# Fitting an antibody to a surface of mixed chemistry

A surface that interleaves greasy and charged side chains poses an awkward problem: a binder must cover the nonpolar patches without stripping water from charges it cannot pair. The site on this plasmid stabilization protein from Weeksellaceae was such a surface, with isoleucines, aromatic rings, glutamates and lysines spread over strands and neighbouring helices.

The target sequence: MAEIKVEWTHFAKKQRDEIFEYWNNRNKSNSYSKKLNLVIKEKTNQLKLQPFSGKKTINETTRMLVFKNYSLIYNIEPETISIISFWENHQNPEALENILGL

The starting antibody Fv, VH and VL: VH: EVQLVESGGGLVKPGGSLRLSCAASGFLIFGYSMHWVRQTPEKRLEWVATISESGDKTYFPDSVKGRFTISRDNAKNSLYLQMNSLRAEDTAVYYCARIDYVYTDDGPILRAVWGQGTTVTVSS VL: DIVMTQTPLSLSVTPGQPASISCKSSQRIVNDDGKDLLNWYLQKPGQSPQLLIYYASNRASGVPDRFSGSGSGTDFTLKISRVEAEDVGVYYCMQDFEFPYTFGGGTKVEIK

Structure prediction before any mutation:
């Protein structure tokens, strides 16, 4: 689809913003958060062009794209990529299982 | 395709109970606030329940508070409305809805997905 | 609860002519970001409601540009510049400023 939109759920946005806040506070600078945000935008643009490029999870339309220490978990909807979680890969696996309803 | 399909409606006497179900397909309900909205025979729309994305917060108008309970089961990808102590004025078509703001580079936008509705009739 | 008052209750419109629907809230419904939390829905015959407008004036995805919303604070208007046959149905305004969310009484639009 030529006009796929990327949208973040409130939950996913909150996860992302908390990760940015952690690094801003640890580093006393938003420099890394800004760089991370650029990488996130690069990856979500990739999903606009190739929605099915992420690894399949519990079904054909719920996918995971891994980069750096993070994962984007997303649903492929008509004309939309819906980011439902932004996950740091070193976090507790139980949290990931809960997100996926495993 | 994104769908919400309600079930469990029917005829019930005043004071009775019903449990409505809403099955989602084409997306996971995880991460979204979910709602029940009803439409009376007079075609008035009334919001009746909201459950937060985590399920830890629920909201009800005074007209149903204490009588209705909303719950979600992310593993079954389903939303529920338990209706107790039903009254004639609860007669309506009940819609399940995913209504929430989503966030884009250009800011928040509102998305709404509604089911087809299930009919509840409360009558002697 | 915030009361939403719609006028008129019904409209009968010649095809191609404009239509205008008023919605008034019993209090201001502006959030901290200056956004009016006023939405418009259309329910076509035999269908579920569908979102037309949010933030008083933003068209939802796929909504034709003949639909426009305006207003602020407590007074809001939905306009259809040229009514078409597929625009028939009941229009509802709705506030999502505070719980419980509330709807206007509806405006039925018909073609004559």
């Amino acid at each position: 689809m030529a006009e796929i939109k990327v949208e973040w759920t409130h939950f996913a946005k909150k996860q992302r913003d908390e990760i940015f806040e952690y690094w801003n506070n640890r580093n006393k600078s938003n420099s890394y958060s800004k760089k991370l945000n650029l990488v996130i935008k690069e990856k979500t643009n990739q999903l606009k062009l190739q929605p099915f490029s992420g690894k399949k999870t519990i079904n054909e339309t719920t996918r995971m794209l891994v980069f750096k220490n993070y994962s984007l978990i997303y649903n492929i909807e008509p004309e939309t990529i819906s980011i439902i979680s932004f996950w740091e890969n070193h976090q507790n696996p139980e949290a990931l299982e809960n997100i996926l309803g495993l | 395709e994104v769908q919400l399909v309600e079930s469990g409606g029917g005829l019930v006497k005043p004071g009775g109970s019903l449990r409505l179900s809403c099955a989602a397909s084409g997306f996971l309900i995880f991460g979204y606030s979910m709602h029940w909205v009803r439409q009376t025979p007079e075609k008035r729309l009334e919001w009746v329940a909201t459950i937060s994305e985590s399920g830890d917060k629920t909201y009800f108008p005074d007209s149903v508070k204490g009588r209705f309970t909303i719950s979600r089961d992310n593993a079954k990808n389903s939303l529920y409305l338990q209706m107790n102590s039903l009254r004639a004025e609860d007669t309506a078509v009940y819609y399940c809805a995913r209504i929430d703001y989503v966030y884009t580079d250009d800011g928040p936008i509102l998305r709404a997905v509604w089911g087809q509705g299930t009919t509840v009739t409360v009558s002697s | 609860d915030i009361v939403m008052t719609q006028t008129p209750l019904s409209l009968s419109v010649t095809p191609g002519q404009p239509a205008s629907i008023s919605c008034k809230s019993s209090q201001r419904i502006v959030n901290d970001d200056g956004k009016d939390l006023l939405n418009w829905y259309l329910q076509k015959p035999g269908q579920s409601p569908q979102l037309l407008i949010y933030y008083a004036s933003n068209r939802a995805s796929g909504v034709p540009d003949r639909f426009s919303g305006s207003g602020s604070g407590t007074d809001f208007t939905l306009k259809i510049s040229r009514v078409e046959a597929e625009d028939v149905g009941v229009y509802y305004c709705m506030q999502d400023f505070e719980f419980p969310y509330t709807f206007g009484g509806g405006t039925k639009v018909e073609i004559k």

Every structure and binding outcome here was computed, and none was measured. Numbering is sequential along each chain. Antibody residues carry a VH or VL label, and unlabelled residues belong to the target. Each mutant was compared with its parent sequence, the best design up to that point.

## CDR-H1, CDR-H2 and the VL rim

With the change VH E53->D in CDR-H2, the complex was predicted to hold together as before. Both acids rested against the target's helical F11, so a side chain shorter by one carbon still reached it. Elsewhere, VH F30 gained contact with L96 and VH D105 formed a salt bridge with K41, without evident benefit. The change was not kept.

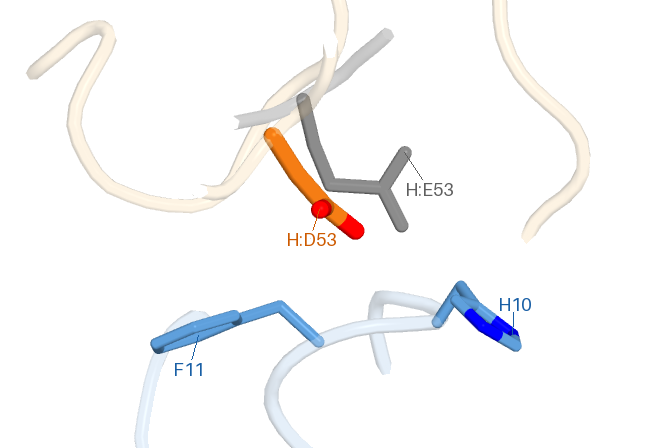
VH E53->D beside target H10 and F11, with the old side chain gray, the new one orange and target residues blue. These views use one predicted model apiece and draw its polar contacts as dashes; the discussion ignores those that don't recur across predictions.

With VL K35->Y in CDR-L1, the antibody was expected to bind just as before. Neither the lysine nor the tyrosine engaged the target consistently, which probably explains why trading a charge for a ring mattered so little. VH F30 again picked up L96, and the parent sequence stood.

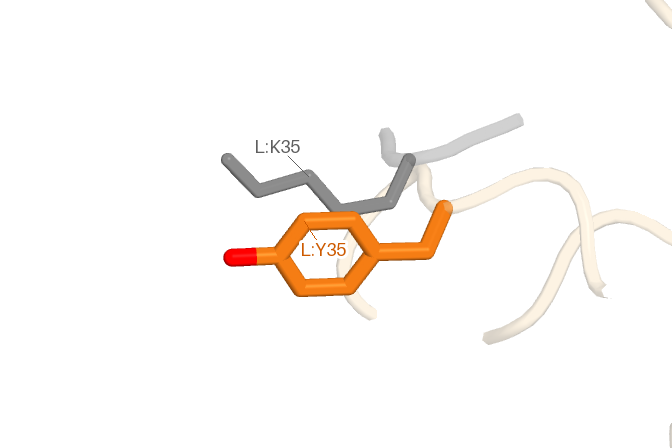
VL K35->Y, with no target residue near enough to draw.

The computed call for VH F30->M in CDR-H1 was that binding stayed flat. Phenylalanine had lain against F11 and I99, both in target helices. The flexible methionine kept I99 and exchanged F11 for I84 and L96, while VH L28 lost I58. This looked like an even trade of nonpolar contacts, and it was set aside.

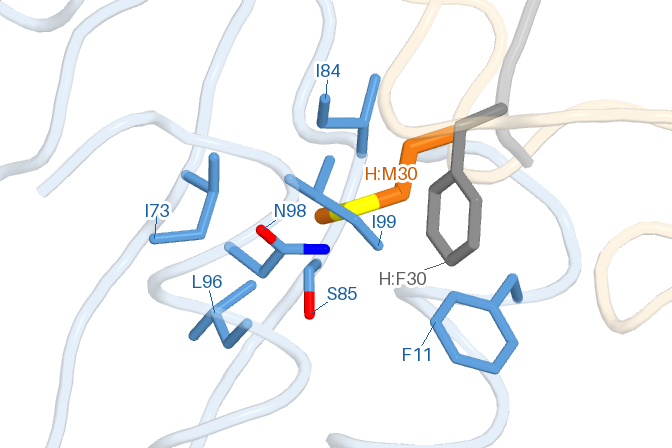
VH F30->M among target residues including F11, I84, L96 and I99.

Binding was modelled for VH L28->Y, also in CDR-H1, which neither helped nor hurt. Tyrosine retained leucine's contacts with I58 and T62 and extended to I84, I99 and L100. It hydrogen-bonded to the backbone of I99, L100 and G101, and its own backbone bonded to N75. The cost of removing water from these polar groups may have cancelled the gain. Leucine stayed.

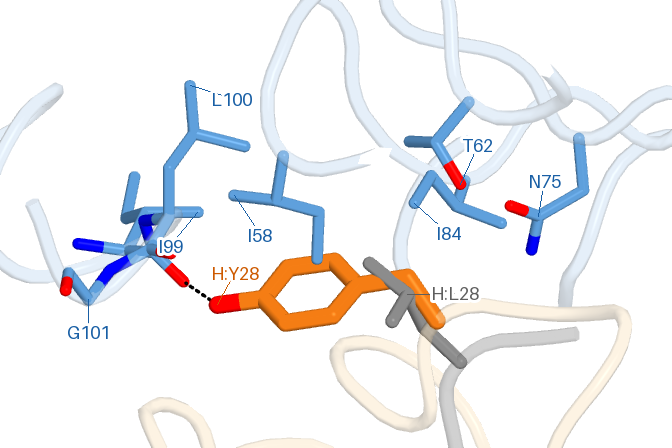
VH L28->Y with target I58, T62, N75, I84, I99, L100 and G101.

After VH F27->S in the same loop, the modelled complex remained about as stable. A ring that had only grazed N75 and E77 gave way to a small residue hydrogen-bonded to N75. VH L28 gained I84, but framework residue VH V2 lost E77. These shifts apparently balanced, and the serine was not retained.

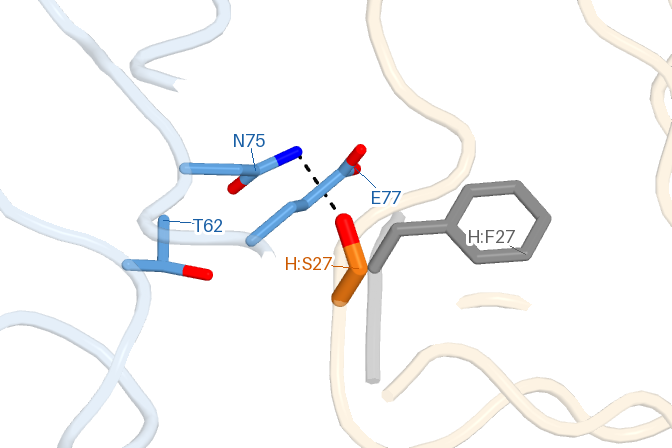
VH F27->S near target T62, N75 and E77.

With VL S61->Q in CDR-L2, predicted binding was much the same. Serine had no lasting partner, and the longer glutamine merely brushed P78, E79 and T80. Such a glancing contact probably buried too little surface to matter, and the parent sequence remained.

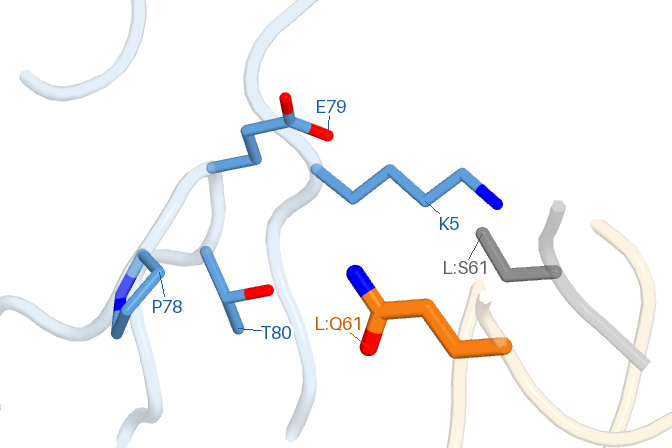
VL S61->Q with target K5, P78, E79 and T80.

## CDR-H3 and CDR-H1 along the target's strands

For VH R111->L in CDR-H3, the prediction was flat. Arginine had formed a salt bridge with E7 while sitting near the positive K5, whereas leucine only skimmed E7. Losing an attraction and a repulsion together may have evened out. VH V2 and VH R98 also let go of E77, and VH L28 of I58, with no clear penalty. The change was dropped.

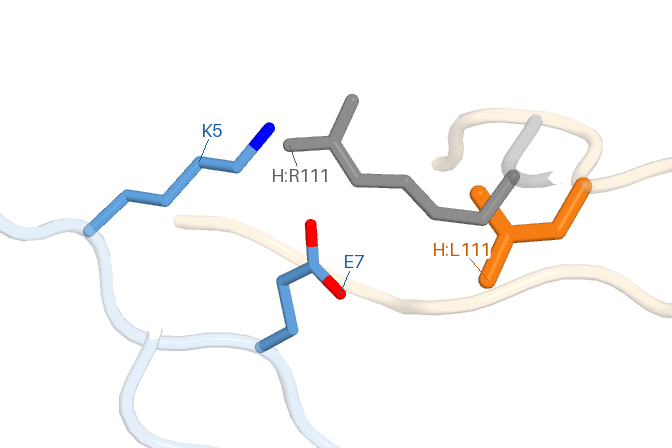
VH R111->L beside target K5 and E7.

Binding was evaluated for VH Y103->F in CDR-H3, which made no clear difference to the prediction. Both residues formed a backbone-to-backbone hydrogen bond with the strand residue W8 and nestled against W8, H10 and K13. The hydroxyl therefore seemed dispensable, although tyrosine remained in the parent sequence.

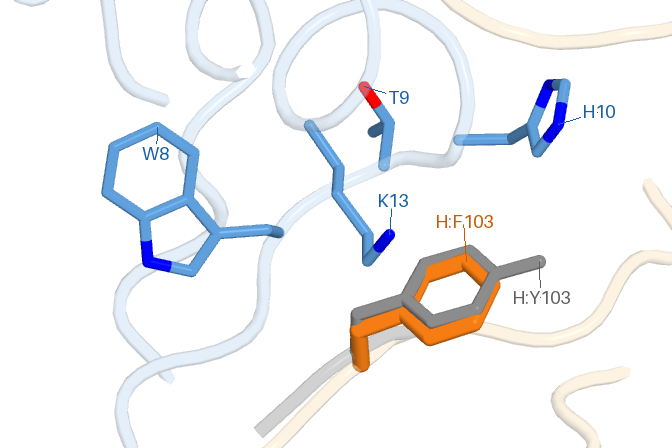
VH Y103->F with target W8, T9, H10 and K13.

Owing to VH V102->I in CDR-H3, the complex was predicted to weaken. Valine had leaned on E7, and isoleucine touched both E7 and T9, so the contacts alone did not explain the loss. The extra carbon may have crowded the strand beside the backbone bond made by VH Y103. Valine was kept.

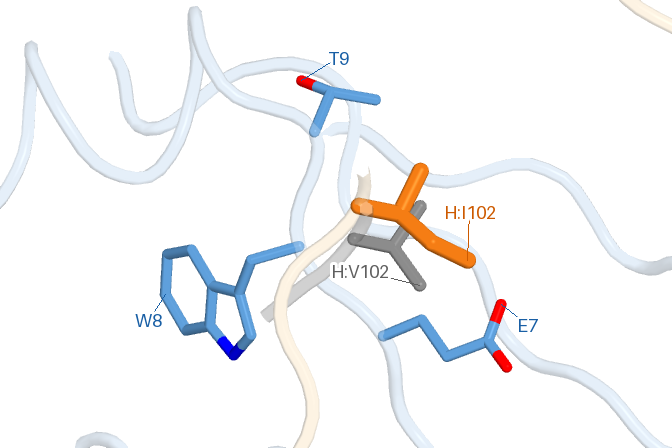
VH V102->I against target E7, W8 and T9.

With VH F27->M and VH L28->F in CDR-H1 plus VH R111->G in CDR-H3, the antibody was expected to bind about as well as before. VH M27 grazed N75 and E77 as its predecessor had, VH F28 kept I58 but swapped T62 for I84, and VH G111 gave up both the E7 salt bridge and the proximity to K5. Opposing effects could have been hidden within this set, which was not carried forward.

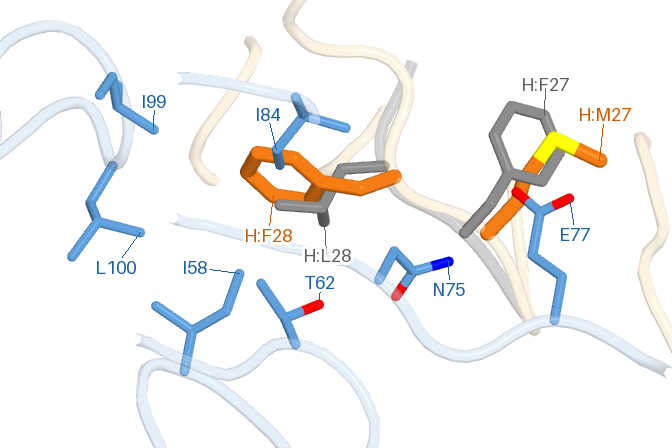
VH L28->F and VH F27->M with target residues including I58, T62, N75, E77 and I84.

The call for VH Y103->H was no real movement in predicted binding. Histidine preserved the backbone bond to W8 and the contact with K13, but replaced packing against W8 and H10 with a hydrogen bond to H10. VH D100 also bonded to the H10 backbone. All three rings tried here shared the W8 bond, which may explain the tolerance. The parent sequence stood.

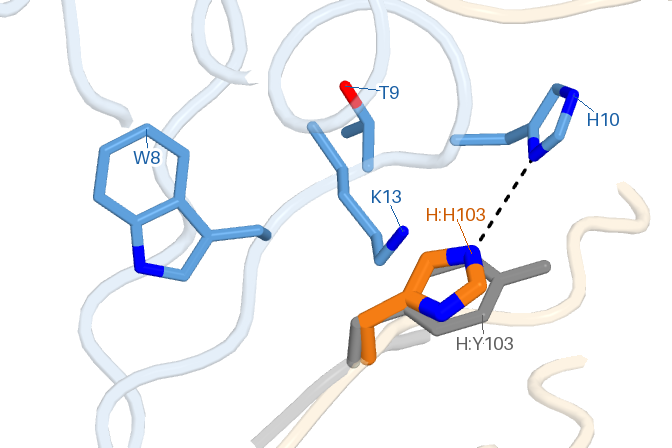
VH Y103->H with target W8, T9, H10 and K13.

## CDR-H1 from a target loop to the helices

Binding was computed for VH G26->W, which brought neither gain nor loss. Glycine had made fleeting contact with I76, while tryptophan formed a backbone hydrogen bond to T61 in a target loop. Its large ring found no regular packing partner, so the added bulk seemed to go unused. Glycine stayed.

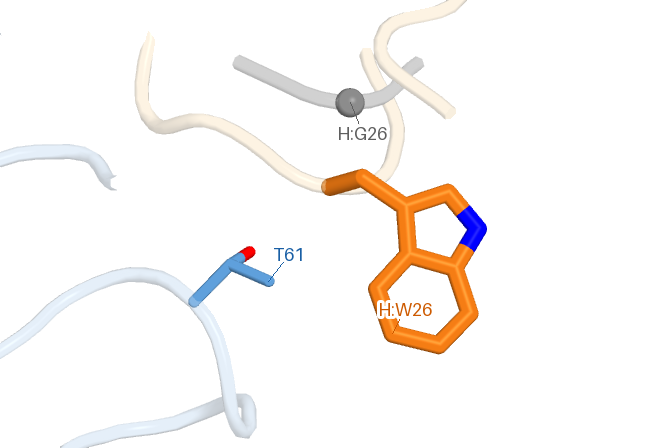
VH G26->W near target T61.

Owing to VH F30->Y, the predicted complex strengthened. Tyrosine held on to F11 and I99 and added L96, while VH L28 moved from I58 to I84. Unlike methionine, it reached L96 without surrendering F11, a plausible advantage. That could be only part of the explanation, since phenylalanine had also reached L96 in earlier mutants without benefit. This mutant became the parent sequence.

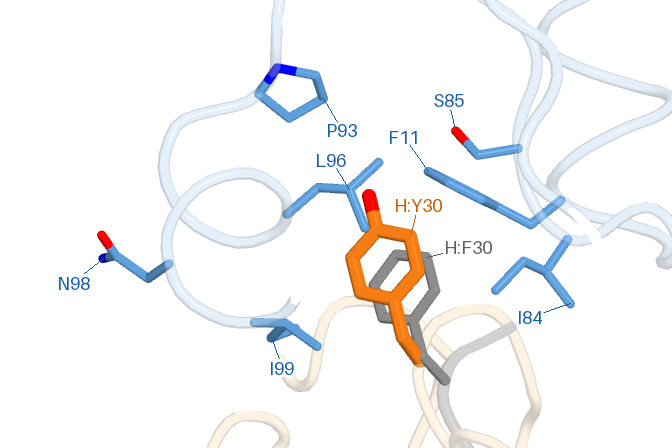
VH F30->Y among target residues including F11, I84, L96 and I99.

## Charges and rings across the VH loops

With VH R111->W, the antibody was predicted to bind far less avidly. Tryptophan lay against E7 and hydrogen-bonded to it in place of the salt bridge, and contacts appeared between VH Y103 and W8 and between VH T104 and E7. Lost charge alone was an unlikely cause, because leucine and glycine (the latter in combination) had been tolerated in the previous parent sequence. Perhaps the bulky ring shielded E7 from water without balancing its charge. Arginine was retained.

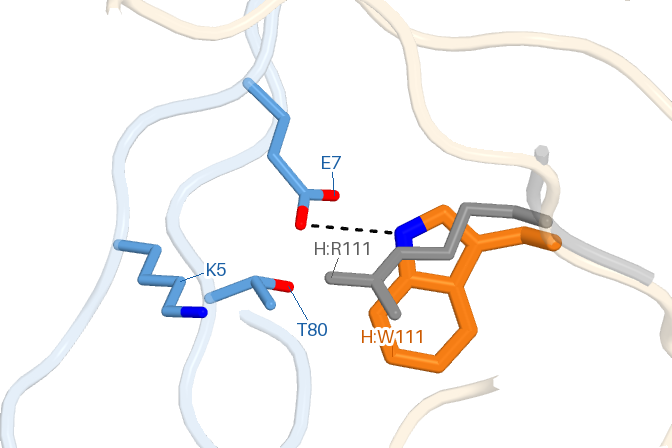
VH R111->W beside target K5, E7 and T80.

For VH Y32->F in CDR-H1, computed binding came out level. Both rings sat against T9. The tyrosine's hydrogen bonds to E77 and S82 in the starting design were already absent in this parent sequence, so removing the hydroxyl probably cost little. The mutant was set aside.

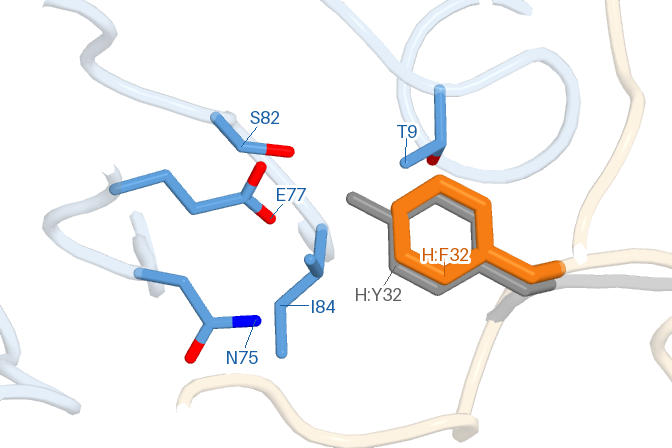
VH Y32->F with target T9, N75, E77, S82 and I84.

Binding was evaluated for VH D100->N in CDR-H3, which helped in the prediction. Neither residue maintained contact with the target, and the only new interaction was VH R111 settling against E7. Replacing an acid with a neutral amide may have eased repulsion from nearby target glutamates or altered the loop's shape, but the contacts did not establish a cause. The change joined VH Y30 in the new parent sequence.

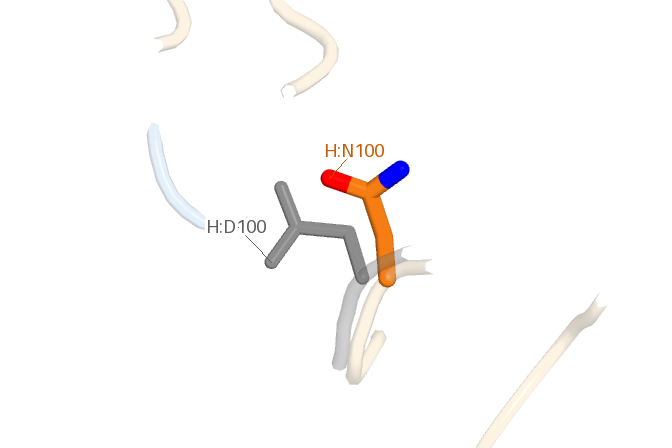
VH D100->N, with no target residue close enough to show.

Owing to VH Y30->F and VH Y32->F in CDR-H1 together with VH E53->D in CDR-H2, the modelled complex grew stronger. VH F30 kept F11 and I99 but released L96. VH F32 kept T9 and I84 while losing a hydrogen bond to S82, which was present in this parent sequence. VH D53 preserved the glutamate's hydrogen bond to H10 and added contact with F11.

Elsewhere, VH S54 met F11 and framework residue VH A75 met G101, while VH R111 lost its packing against E7 and came near K5. A closer fit of CDR-H2 around F11 may have contributed, but no single change could take the credit. All three were carried forward.

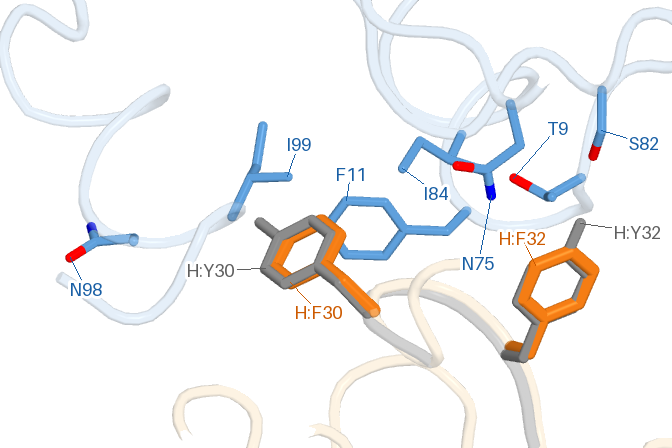
VH Y30->F and VH Y32->F with target residues including T9, F11, S82, I84 and I99.

With VH F32->G, the antibody was expected to bind less tightly. Removing the ring erased its contacts with T9 and I84. VH V2 also lost E77, VH L28 lost I84 and VH S54 lost F11, although VH Y103 gained W8. The ring seemed both to fill space and to brace its neighbours, and phenylalanine was kept.

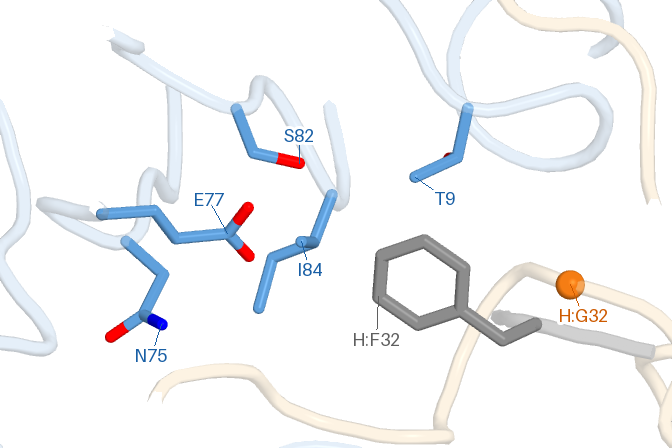
VH F32->G with target T9, N75, E77, S82 and I84.

## The interface as a whole

The best design differed from the start by VH Y32->F, VH E53->D and VH D100->N, with VH position 30 back at phenylalanine. Its predicted binding was far better than that of the starting design, and its interface was modelled with confidence.

Its sequence: VH: EVQLVESGGGLVKPGGSLRLSCAASGFLIFGFSMHWVRQTPEKRLEWVATISDSGDKTYFPDSVKGRFTISRDNAKNSLYLQMNSLRAEDTAVYYCARINYVYTDDGPILRAVWGQGTTVTVSS VL: DIVMTQTPLSLSVTPGQPASISCKSSQRIVNDDGKDLLNWYLQKPGQSPQLLIYYASNRASGVPDRFSGSGSGTDFTLKISRVEAEDVGVYYCMQDFEFPYTFGGGTKVEIK

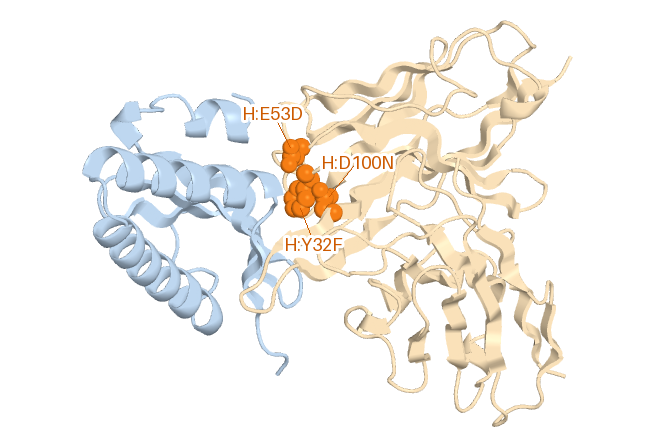
The whole final complex, with the target pale blue, the antibody pale orange and side chains that differ from the start as orange spheres.

The predictions favored an interface carried by VH, with nonpolar CDR-H1 side chains covering the target's greasy patches: VH L28 on T62 and I84, an aromatic ring at VH position 30 across F11 and I99, and another at VH position 32 over T9 and I84. Whether those rings did better with a hydroxyl appeared to depend on the surrounding sequence. In CDR-H2, the short acid VH D53 beside H10 and F11 belonged to the best combination, though it had brought no gain alone.

In CDR-H3, the predictions favored a compact valine at VH position 102 and neutral asparagine over aspartate at VH position 100. They accepted several rings at VH position 103, each with its backbone paired to W8. Salt bridges joined VH R98 to E77, VH D105 to K41 and VH R111 to E7, although none was shown to be essential.

The choices to avoid were tryptophan at VH position 111, isoleucine at VH position 102 and glycine at VH position 32. Extra hydrogen bonds or larger side chains at the rim did not by themselves improve predicted binding, which seemed to depend more on keeping rings over the nonpolar patches and added bulk away from the target's E7.